Engineer: The target is single-stranded DNA-binding protein from Pterygota: MEKTLNEVTLLGRVGGEPQKRGTEEHPVVIFSLATHTNYKYDTGEFVQRTDWHRICVFKPTLRDTVYTYLKKGQRVYVSGRLTYGEIKDEAGNPRTTTAIVADDVIFFQSDSS

The starting antibody Fv, numbered sequentially along its heavy (H:) and light (L:) chains, is: VH: EVQLQQSGAELVRPGASVKLSCTGSGFRMKLKQTHWVKQRPEQGLEWIGRIFPRVNIIKYDPKFQGKATMTADTSSNTAYLQLSSLTSEDTAVYYCARSKDMVLAYWGQGTTLTVSS VL: DIVMTQSQKFMSTSVGDRVSVTCKASQNIKKYLAWYQQKPGQSPKALIYSASKRASGVPDRFTGSGSGTDFTLTISNVQSEDLAEYFCQQLYSDTHTFGAGTKLELK

Folding the sequences together gives this model.
């Protein structure tokens, strides 16, 4: 097999409590992660943009650790791979979804409450 | 195989500075947290701090603020602990460790530092 | 700053006995607790993570229990090689403090 590369790294803040999803045979823990990008337009205007990333954790020990210990607002570093799926909207039209499947999640505690 | 190899024993005078090293093999130190731990004779383990080189996140225990400086050289896969203004209270064994699964899973062999006049 | 208290500095036991090493946190740390073994002249070795999960290669006679503030490392069927010092460590806050240690001595 020819080798390929699919790597994503993110450092950001957790948006909400982690959620258990999936089946008993294929359990997954999901959380959202915010990252920020600052733009300066030619006009001198400064704008901050926030991107929300869906993080999926399948690895058993990491999944358990994330579900047990991850807190809303916590700063984390995620390494993993980008994946794509398809869902249907309310009109039945196919819609591409994205997620990052985590290989590692590193927790950085903040003293902010 | 994950290993952490620390620099050799040091004998230094009070007031000097020293820089201890910890070289990783079997993993990329840039992508992992390295912790430093102090152990004085007849005292327990004291957590000094941690460094995550990929995004340069560093945290010190307040007791070591101003005493310890952690750095890393990712090209040589080596973490460093610099200790300044040495006193006899700095005489100890210093360990580096790598965390996994919310535990310090891999430890170096330790570096003995003796501060003596 | 979270203080981890191991109330007994020394404990004596015999081969085959059951011994429990205790660790108390100054505040609720949930299950963010690890246990380490340090034999004379050696580096610490991870035994337990997440309060109750055994690290790789750790015999099942070592069990961890507790959550919140009160934690216990239990060694059943103590062996002569279990002569060591045992440390707890909290990983709940940004400063990962250790307990002062408990030295297990065999008669």
């Amino acid at each position: 097999m020819e080798k390929t590369l699919n790597e994503v790294t993110l450092l950001g803040r957790v948006g909400g409590e982690p959620q258990k999803r999936g089946t008993e045979e294929h359990p997954v823990v999901i959380f959202s992660l915010a990252t920020h990008t600052n733009y300066k337009y030619d006009t001198g205007e400064f704008v901050q943009r926030t991107d929300w990333h869906r993080i999926c954790v399948f690895k058993p020990t990491l999944r358990d650790t994330v579900y047990t210990y991850l807190k809303k607002g916590q700063r984390v570093y995620v390494s993993g791979r980008l994946t794509y799926g398809e869902i249907k909207d309310e009109a039945g039209n196919p819609r591409t979804t994205t997620a990052i499947v985590a290989d590692d999640v590193i927790f950085f505690q903040s003293d902010s409450s | 195989e994950v290993q952490l190899q620390q620099s050799g024993a040091e004998l230094v005078r009070p007031g000097a500075s020293v820089k201890l090293s910890c070289t990783g093999s079997g993993f990329r130190m840039k992508l992992k947290q390295t912790h430093w731990v102090k152990q004085r004779p007849e005292q327990g383990l004291e957590w000094i701090g941690r460094i995550f080189p990929r995004v340069n996140i560093i945290k010190y225990d307040p007791k070591f603020q101003g005493k310890a400086t952690m750095t890393a050289d990712t090209s040589s896969n080596t973490a460093y602990l610099q200790l300044s203004s040495l006193t006899s209270e700095d005489t100890a064994v210093y360990y580096c460790a790598r965390s996994k699964d919310m535990v310090l899973a891999y430890w170096g062999q330790g570096t003995t530092l003796t501060v003596s006049s | 700053d979270i203080v981890m208290t191991q109330s007994q500095k020394f404990m004596s036991t015999s081969v085959g006995d059951r011994v429990s090493v205790t660790c108390k946190a100054s505040q609720n740390i949930k299950k963010y607790l690890a246990w380490y073994q340090q034999k004379p002249g050696q580096s610490p070795k991870a035994l337990i993570y997440s309060a109750s999960k055994r690290a790789s290669g750790v015999p099942d006679r070592f069990t961890g229990s507790g959550s919140g503030t009160d934690f216990t490392l239990t060694i059943s069927n103590v062996q002569s090689e279990d002569l060591a010092e045992y440390f707890c460590q909290q990983l709940y806050s940004d400063t990962h403090t250790f307990g002062a240690g408990t030295k297990l001595e065999l008669k």

Analyst: Every structure and outcome here comes from computational prediction, not from an assay.

Engineer: What do H:p.Ile57Leu and L:p.Asp94Glu do together?

Analyst: They are predicted to impair binding. H:Leu57 keeps target Phe108 but trades target Leu11 for Arg75. L:Glu94 loses a hydrogen bond to the backbone of target Gln109 and brings its negative charge near target Asp111. Either mutation could be responsible.

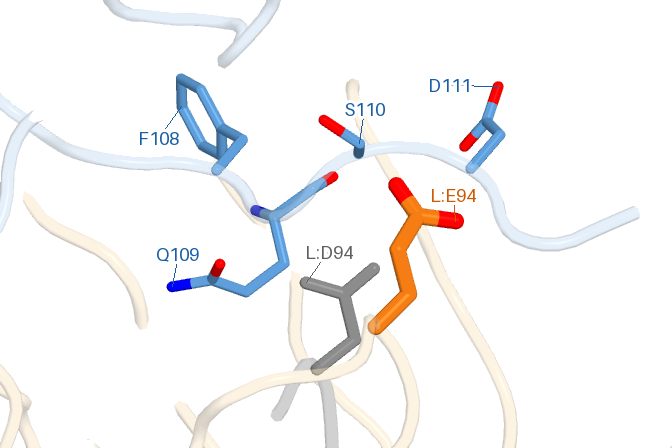
L:p.Asp94Glu near target Gln109 and Asp111, with the old side chain gray, the new one orange and target residues blue. Only one of the repeated predictions is pictured each time, with dashes for its possible hydrogen bonds; only those that persist from model to model count as bonds in the text.

Engineer: What about L:p.Tyr92Lys?

Analyst: Predicted binding is about the same. The position gives up its backbone hydrogen bond to target Gln109. Elsewhere, H:Asp101 gains a hydrogen bond to target Thr61, while L:Lys30 nears the like-charged target Lys71. These changes may offset one another.

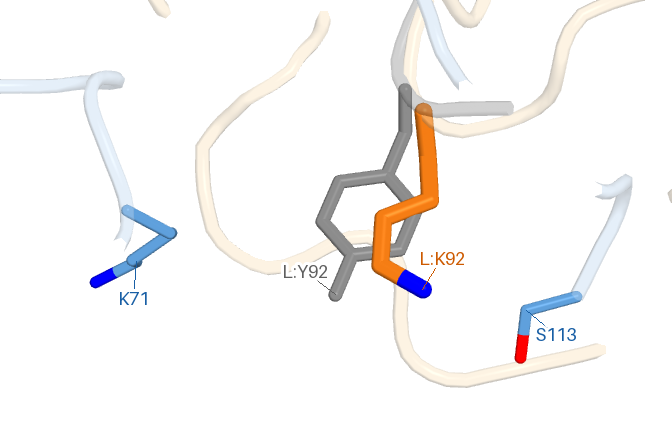
L:p.Tyr92Lys with target Lys71 and Ser113.

Engineer: And L:p.Lys31Arg, in CDR-L1?

Analyst: This mutant is predicted to be neutral. Both residues hydrogen-bond to target Tyr69 through their own backbone, so exchanging one positive side chain for another probably matters little.

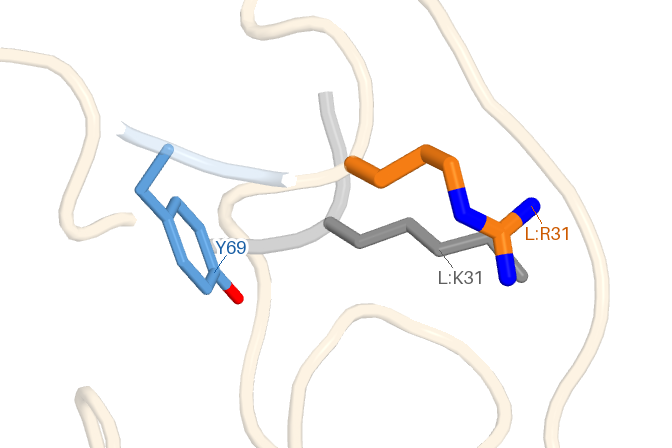
L:p.Lys31Arg beside target Tyr69.

Engineer: How does H:p.Gln33Leu fare?

Analyst: It gives a predicted gain, and the mutant becomes the parent sequence. Both side chains rest against target Ile106 from CDR-H1. Nonpolar leucine plausibly suits that hydrophobic strand residue better than a polar amide, which is costly to shield from water.

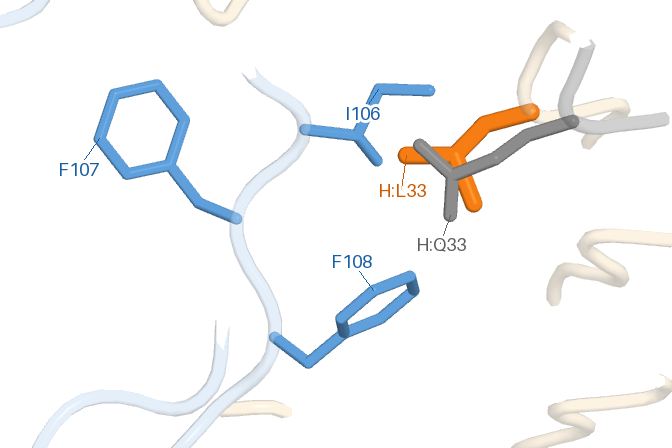
H:p.Gln33Leu with target Ile106, Phe107 and Phe108.

Engineer: What happens with H:p.Arg50Thr?

Analyst: There is a large predicted loss. The CDR-H2 arginine only grazes target Phe108 and Gln109, and threonine makes no lasting contact. H:Asp101, H:Met102 and L:Tyr32 also lose their respective contacts with target Thr65, Tyr69 and Lys71, suggesting that arginine supports the wider interface.

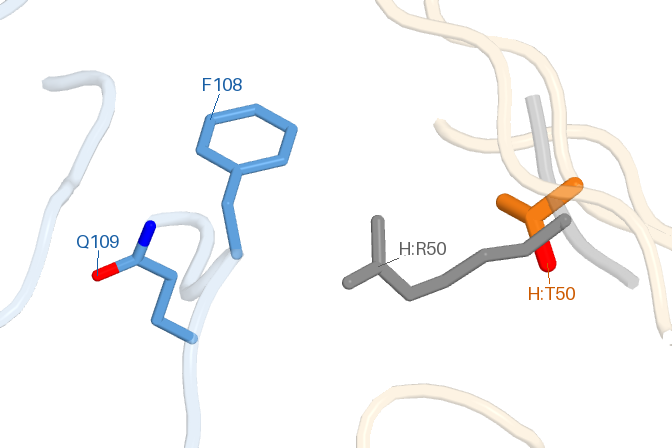
H:p.Arg50Thr near target Phe108 and Gln109.

Engineer: And H:p.Lys100Gln, in CDR-H3?

Analyst: Predicted binding is essentially unchanged. Neither residue steadily engages the target. L:Tyr32 stops touching target Lys71, apparently at little cost.

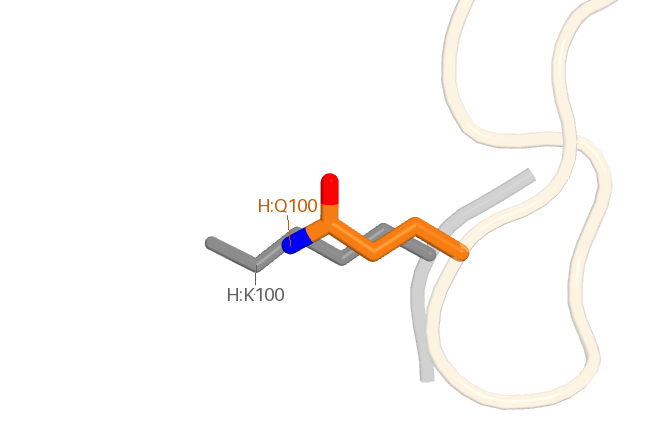
H:p.Lys100Gln, with no target residue close enough to draw.

Engineer: What about combining H:p.Phe52Trp, H:p.Asp101Glu and L:p.Tyr92Lys?

Analyst: The combination is predicted to impair binding severely. In the parent sequence, H:Phe52 nestles against target Tyr77, Ile106 and Phe108, H:Asp101 hydrogen-bonds to target Thr65, and L:Tyr92 touches target Lys71. The mutant cannot be placed reliably, so its contacts are unknown. Tryptophan might crowd the hydrophobic patch, but its effect is not isolated.

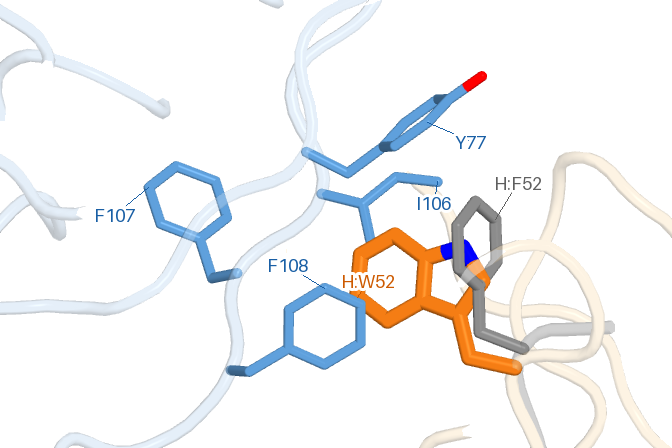
H:p.Phe52Trp laid onto the parent sequence's pose, with target Tyr77, Ile106 and Phe108.

Engineer: How do H:p.Lys32Pro, L:p.Tyr32Leu and L:p.Tyr49Trp fare together?

Analyst: They bring a predicted loss, and the pose shifts. H:Pro32 meets target Tyr77 but cannot keep lysine's salt bridge to target Asp104. L:Leu32 still touches target Tyr69, but loses the hydrogen bond to its backbone and the contact with target Lys71. Framework residue L:Trp49 lies against target Thr61, whereas tyrosine brushed target Tyr69. H:Asp101 swaps target Thr65 for a salt bridge to Lys59, and CDR-H2 loses some packing. No single mutation can take the blame.

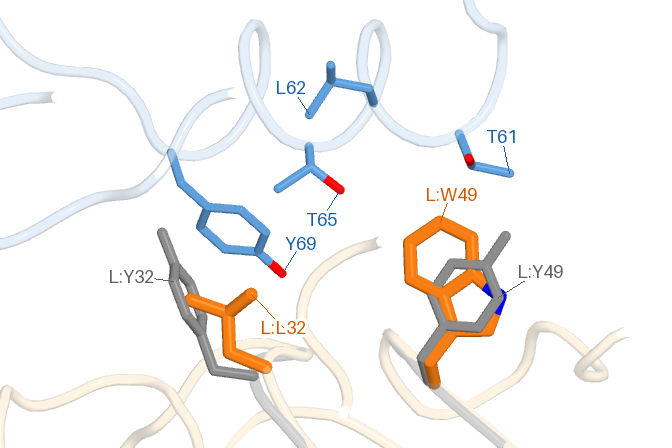
L:p.Tyr32Leu and L:p.Tyr49Trp near target Thr61 and Tyr69, with the old binder laid onto the new pose.

Engineer: And H:p.Lys32Leu with H:p.Phe52Leu and L:p.Ser93Leu?

Analyst: The predicted loss is large, and no dependable arrangement of the complex emerges. The mutant removes both the charge that pairs with target Asp104 and the ring that meets target Tyr77, Ile106 and Phe108. Those are plausible causes, although L:Ser93, which has no stable contact, could matter indirectly.

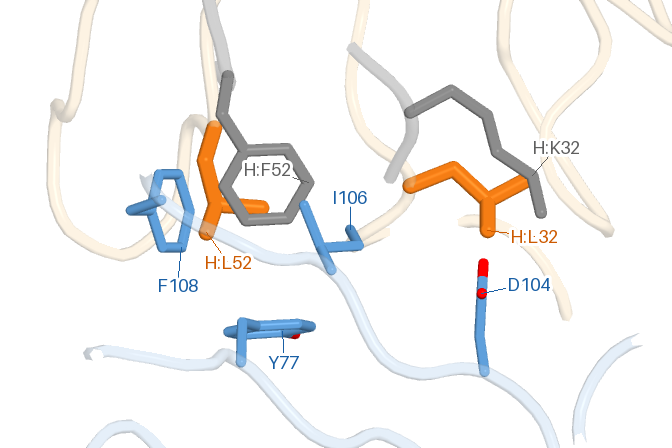
H:p.Phe52Leu and H:p.Lys32Leu with target Tyr77, Asp104, Ile106 and Phe108.

Engineer: What does H:p.Leu31Arg do?

Analyst: It leaves predicted binding about level. Leucine skims target Tyr77, Asp104 and Ile106, whereas arginine forms a salt bridge with target Glu7. The cost of taking those charges out of water may cancel their attraction.

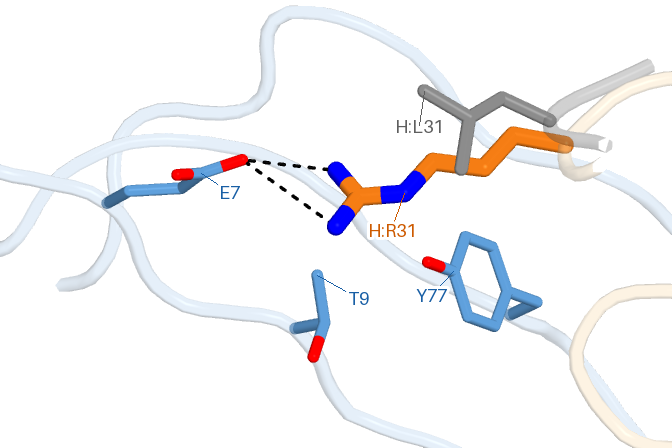
H:p.Leu31Arg with target Glu7, Thr9 and Tyr77.

Engineer: What about H:p.Lys30Gly, L:p.Lys31Arg and L:p.Tyr92Lys together?

Analyst: They are predicted to improve binding, and all three enter the parent sequence. Where L:Tyr92 leaned on target Lys71, L:Lys92 lies against target Asp111 and hydrogen-bonds to the backbone there and at Ser113. L:Lys30 gains a salt bridge to target Asp111, though it also nears target Lys71. Neither H:Gly30 nor L:Arg31 holds a steady contact. Gripping the target's tail may explain the gain, but each light-chain mutation was neutral alone in the starting design, so credit stays with the combination.

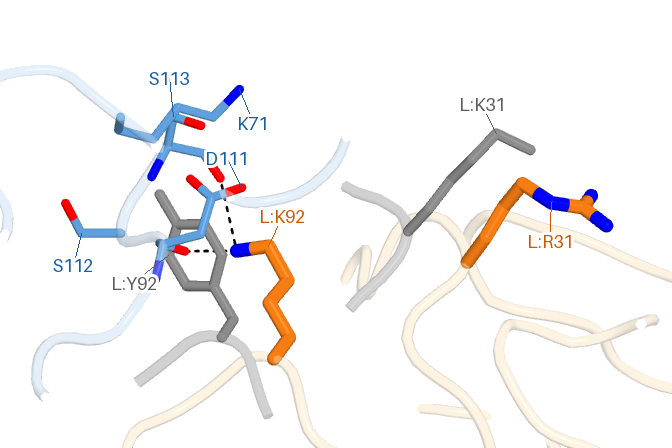
L:p.Tyr92Lys and L:p.Lys31Arg with target Lys71, Asp111 and Ser113.

Engineer: How does H:p.Arg54Tyr fare?

Analyst: It is predicted to impair binding greatly. Arginine lies against target Tyr77, where its flat, positive group could favor the aromatic ring. The mutant's placement is too uncertain to show why tyrosine does not substitute.

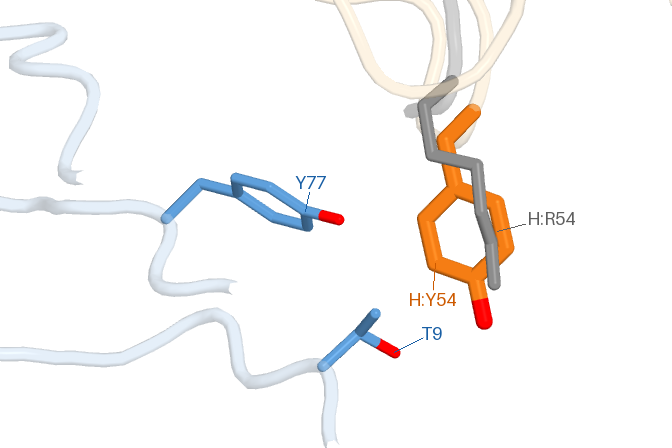
H:p.Arg54Tyr near target Thr9 and Tyr77.

Engineer: And H:p.Phe52Leu by itself?

Analyst: That is a predicted loss. Leucine still reaches target Tyr77, Ile106 and Phe108, but probably fits them less fully than an aromatic ring. L:Lys30 and L:Lys92 also lose bonds to the target's tail. New contacts, including a salt bridge from H:Arg28 to target Glu7, do not make up the difference.

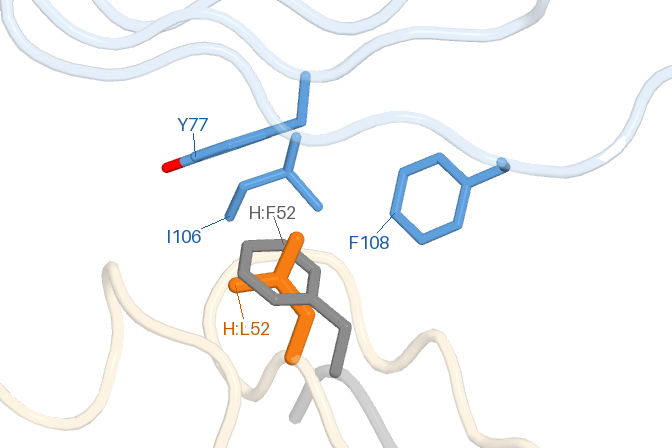
H:p.Phe52Leu with target Tyr77, Ile106 and Phe108.

Engineer: What happens with L:p.Asp94Thr?

Analyst: Little changes in predicted binding. Aspartate hydrogen-bonds to the backbone of target Ser110, while threonine lies along target Gln109 to Asp111 and hydrogen-bonds to the last. Target Asp111 switches its salt bridge from L:Lys30 to H:Lys59, so the exchange looks roughly even.

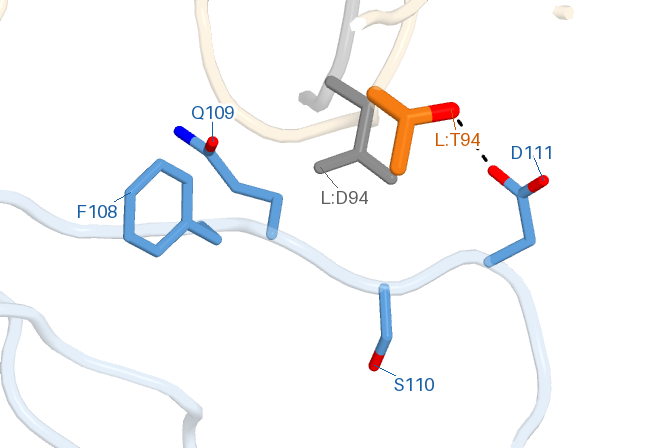
L:p.Asp94Thr beside target Gln109, Ser110 and Asp111.

Engineer: What about L:p.Lys30Leu?

Analyst: This mutation is predicted to impair binding. Leucine removes the like-charge encounter with target Lys71, but also the salt bridge to target Asp111 and the hydrogen bond to Ser113. L:Lys92 loses hydrogen bonds to target Asp111 too. Lysine's hold on the tail seems to outweigh the repulsion.

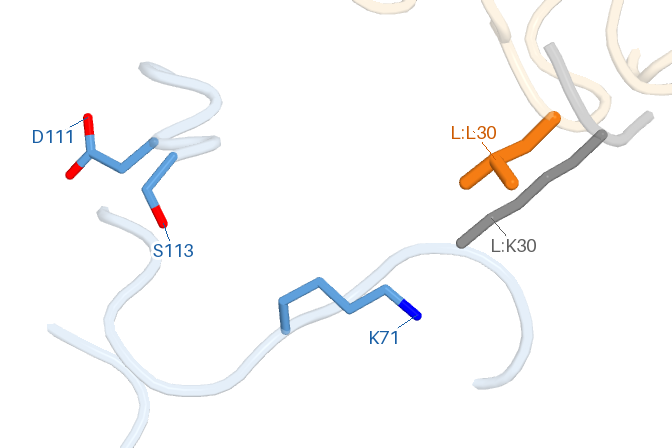
L:p.Lys30Leu with target Lys71, Asp111 and Ser113.

Engineer: And H:p.Leu31Arg paired with L:p.Ser93Gly?

Analyst: The pair yields a predicted gain and joins the parent sequence. H:Arg31 again trades glancing contacts for a salt bridge to target Glu7. L:Gly93, like serine, only brushes target Ser110, and L:Asp94 loses its hydrogen bond to that residue's backbone. Glycine might let CDR-L3 settle differently, but arginine's neutral result came in an earlier parent sequence, so their contributions cannot be separated.

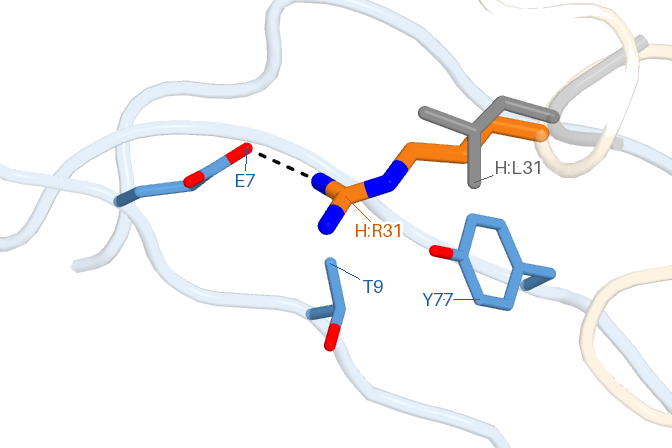
H:p.Leu31Arg near target Glu7, Thr9 and Tyr77.

Engineer: What does L:p.Ala51Ile do?

Analyst: It is predicted to improve binding and is carried forward. Neither side chain at this CDR-L2 position steadily touches the target, so direct contacts do not explain the result. Elsewhere, H:Leu33, H:Met102 and L:Lys30 gain packing against target Phe108, Phe107 and Asp111, respectively, while H:Asp101 leaves target Thr61. An indirect adjustment of the loops is possible.

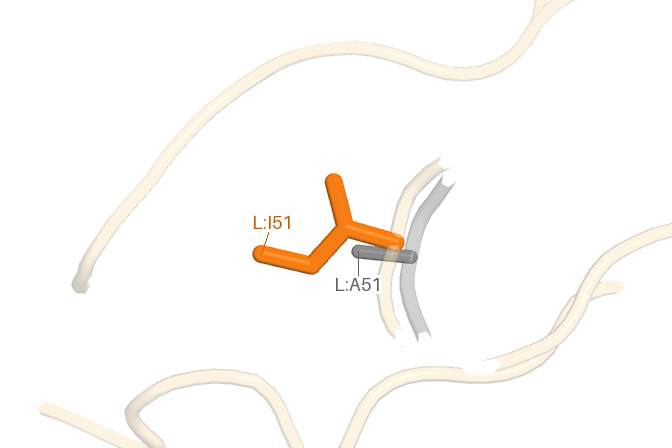
L:p.Ala51Ile, with no target residue near enough to draw.

Engineer: Which design is best overall?

Analyst: That last mutant, with a large predicted gain over the start. It carries H:p.Lys30Gly, H:p.Leu31Arg, H:p.Gln33Leu, L:p.Lys31Arg, L:p.Ala51Ile, L:p.Tyr92Lys and L:p.Ser93Gly: VH: EVQLQQSGAELVRPGASVKLSCTGSGFRMGRKLTHWVKQRPEQGLEWIGRIFPRVNIIKYDPKFQGKATMTADTSSNTAYLQLSSLTSEDTAVYYCARSKDMVLAYWGQGTTLTVSS VL: DIVMTQSQKFMSTSVGDRVSVTCKASQNIKRYLAWYQQKPGQSPKALIYSISKRASGVPDRFTGSGSGTDFTLTISNVQSEDLAEYFCQQLKGDTHTFGAGTKLELK

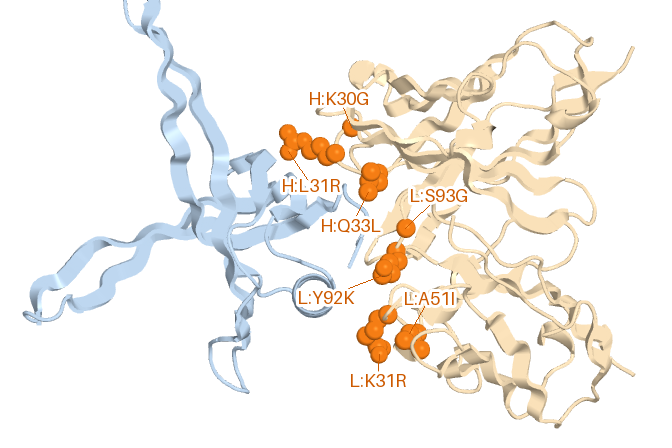
The whole final complex, with the target pale blue, the binder pale orange and side chains that differ from the start as orange spheres.

Engineer: What does this target want from a binder?

Analyst: The predictions favor nonpolar cover for the target's strand residues Leu11, Tyr77, Ile106 and Phe108, supplied by aliphatic H:Leu33, H:Val55 and H:Ile57 and aromatic H:Phe52. They also favor arginine at H:50, which finally hydrogen-bonds to the backbone of target Phe108, and at H:54, against target Tyr77.

Around that patch, the best design offers complementary charges: H:Lys32 for target Asp104, L:Lys53 for target Asp64, and L:Lys30 for target Asp111, with L:Lys92 bonding to the tail's backbone. On the target's helix, Tyr69 receives packing from H:Met102 and L:Tyr32 and a hydrogen bond from L:Ser50, while Thr65 pairs with H:Asp101.

The predictions argue against shortening H:Arg50 to threonine, exchanging H:Arg54 for tyrosine, or putting leucine in place of H:Phe52 or L:Lys30. An added salt bridge does not guarantee a predicted gain, and a residue that makes no contact can still matter, so each mutation is best judged across the whole interface.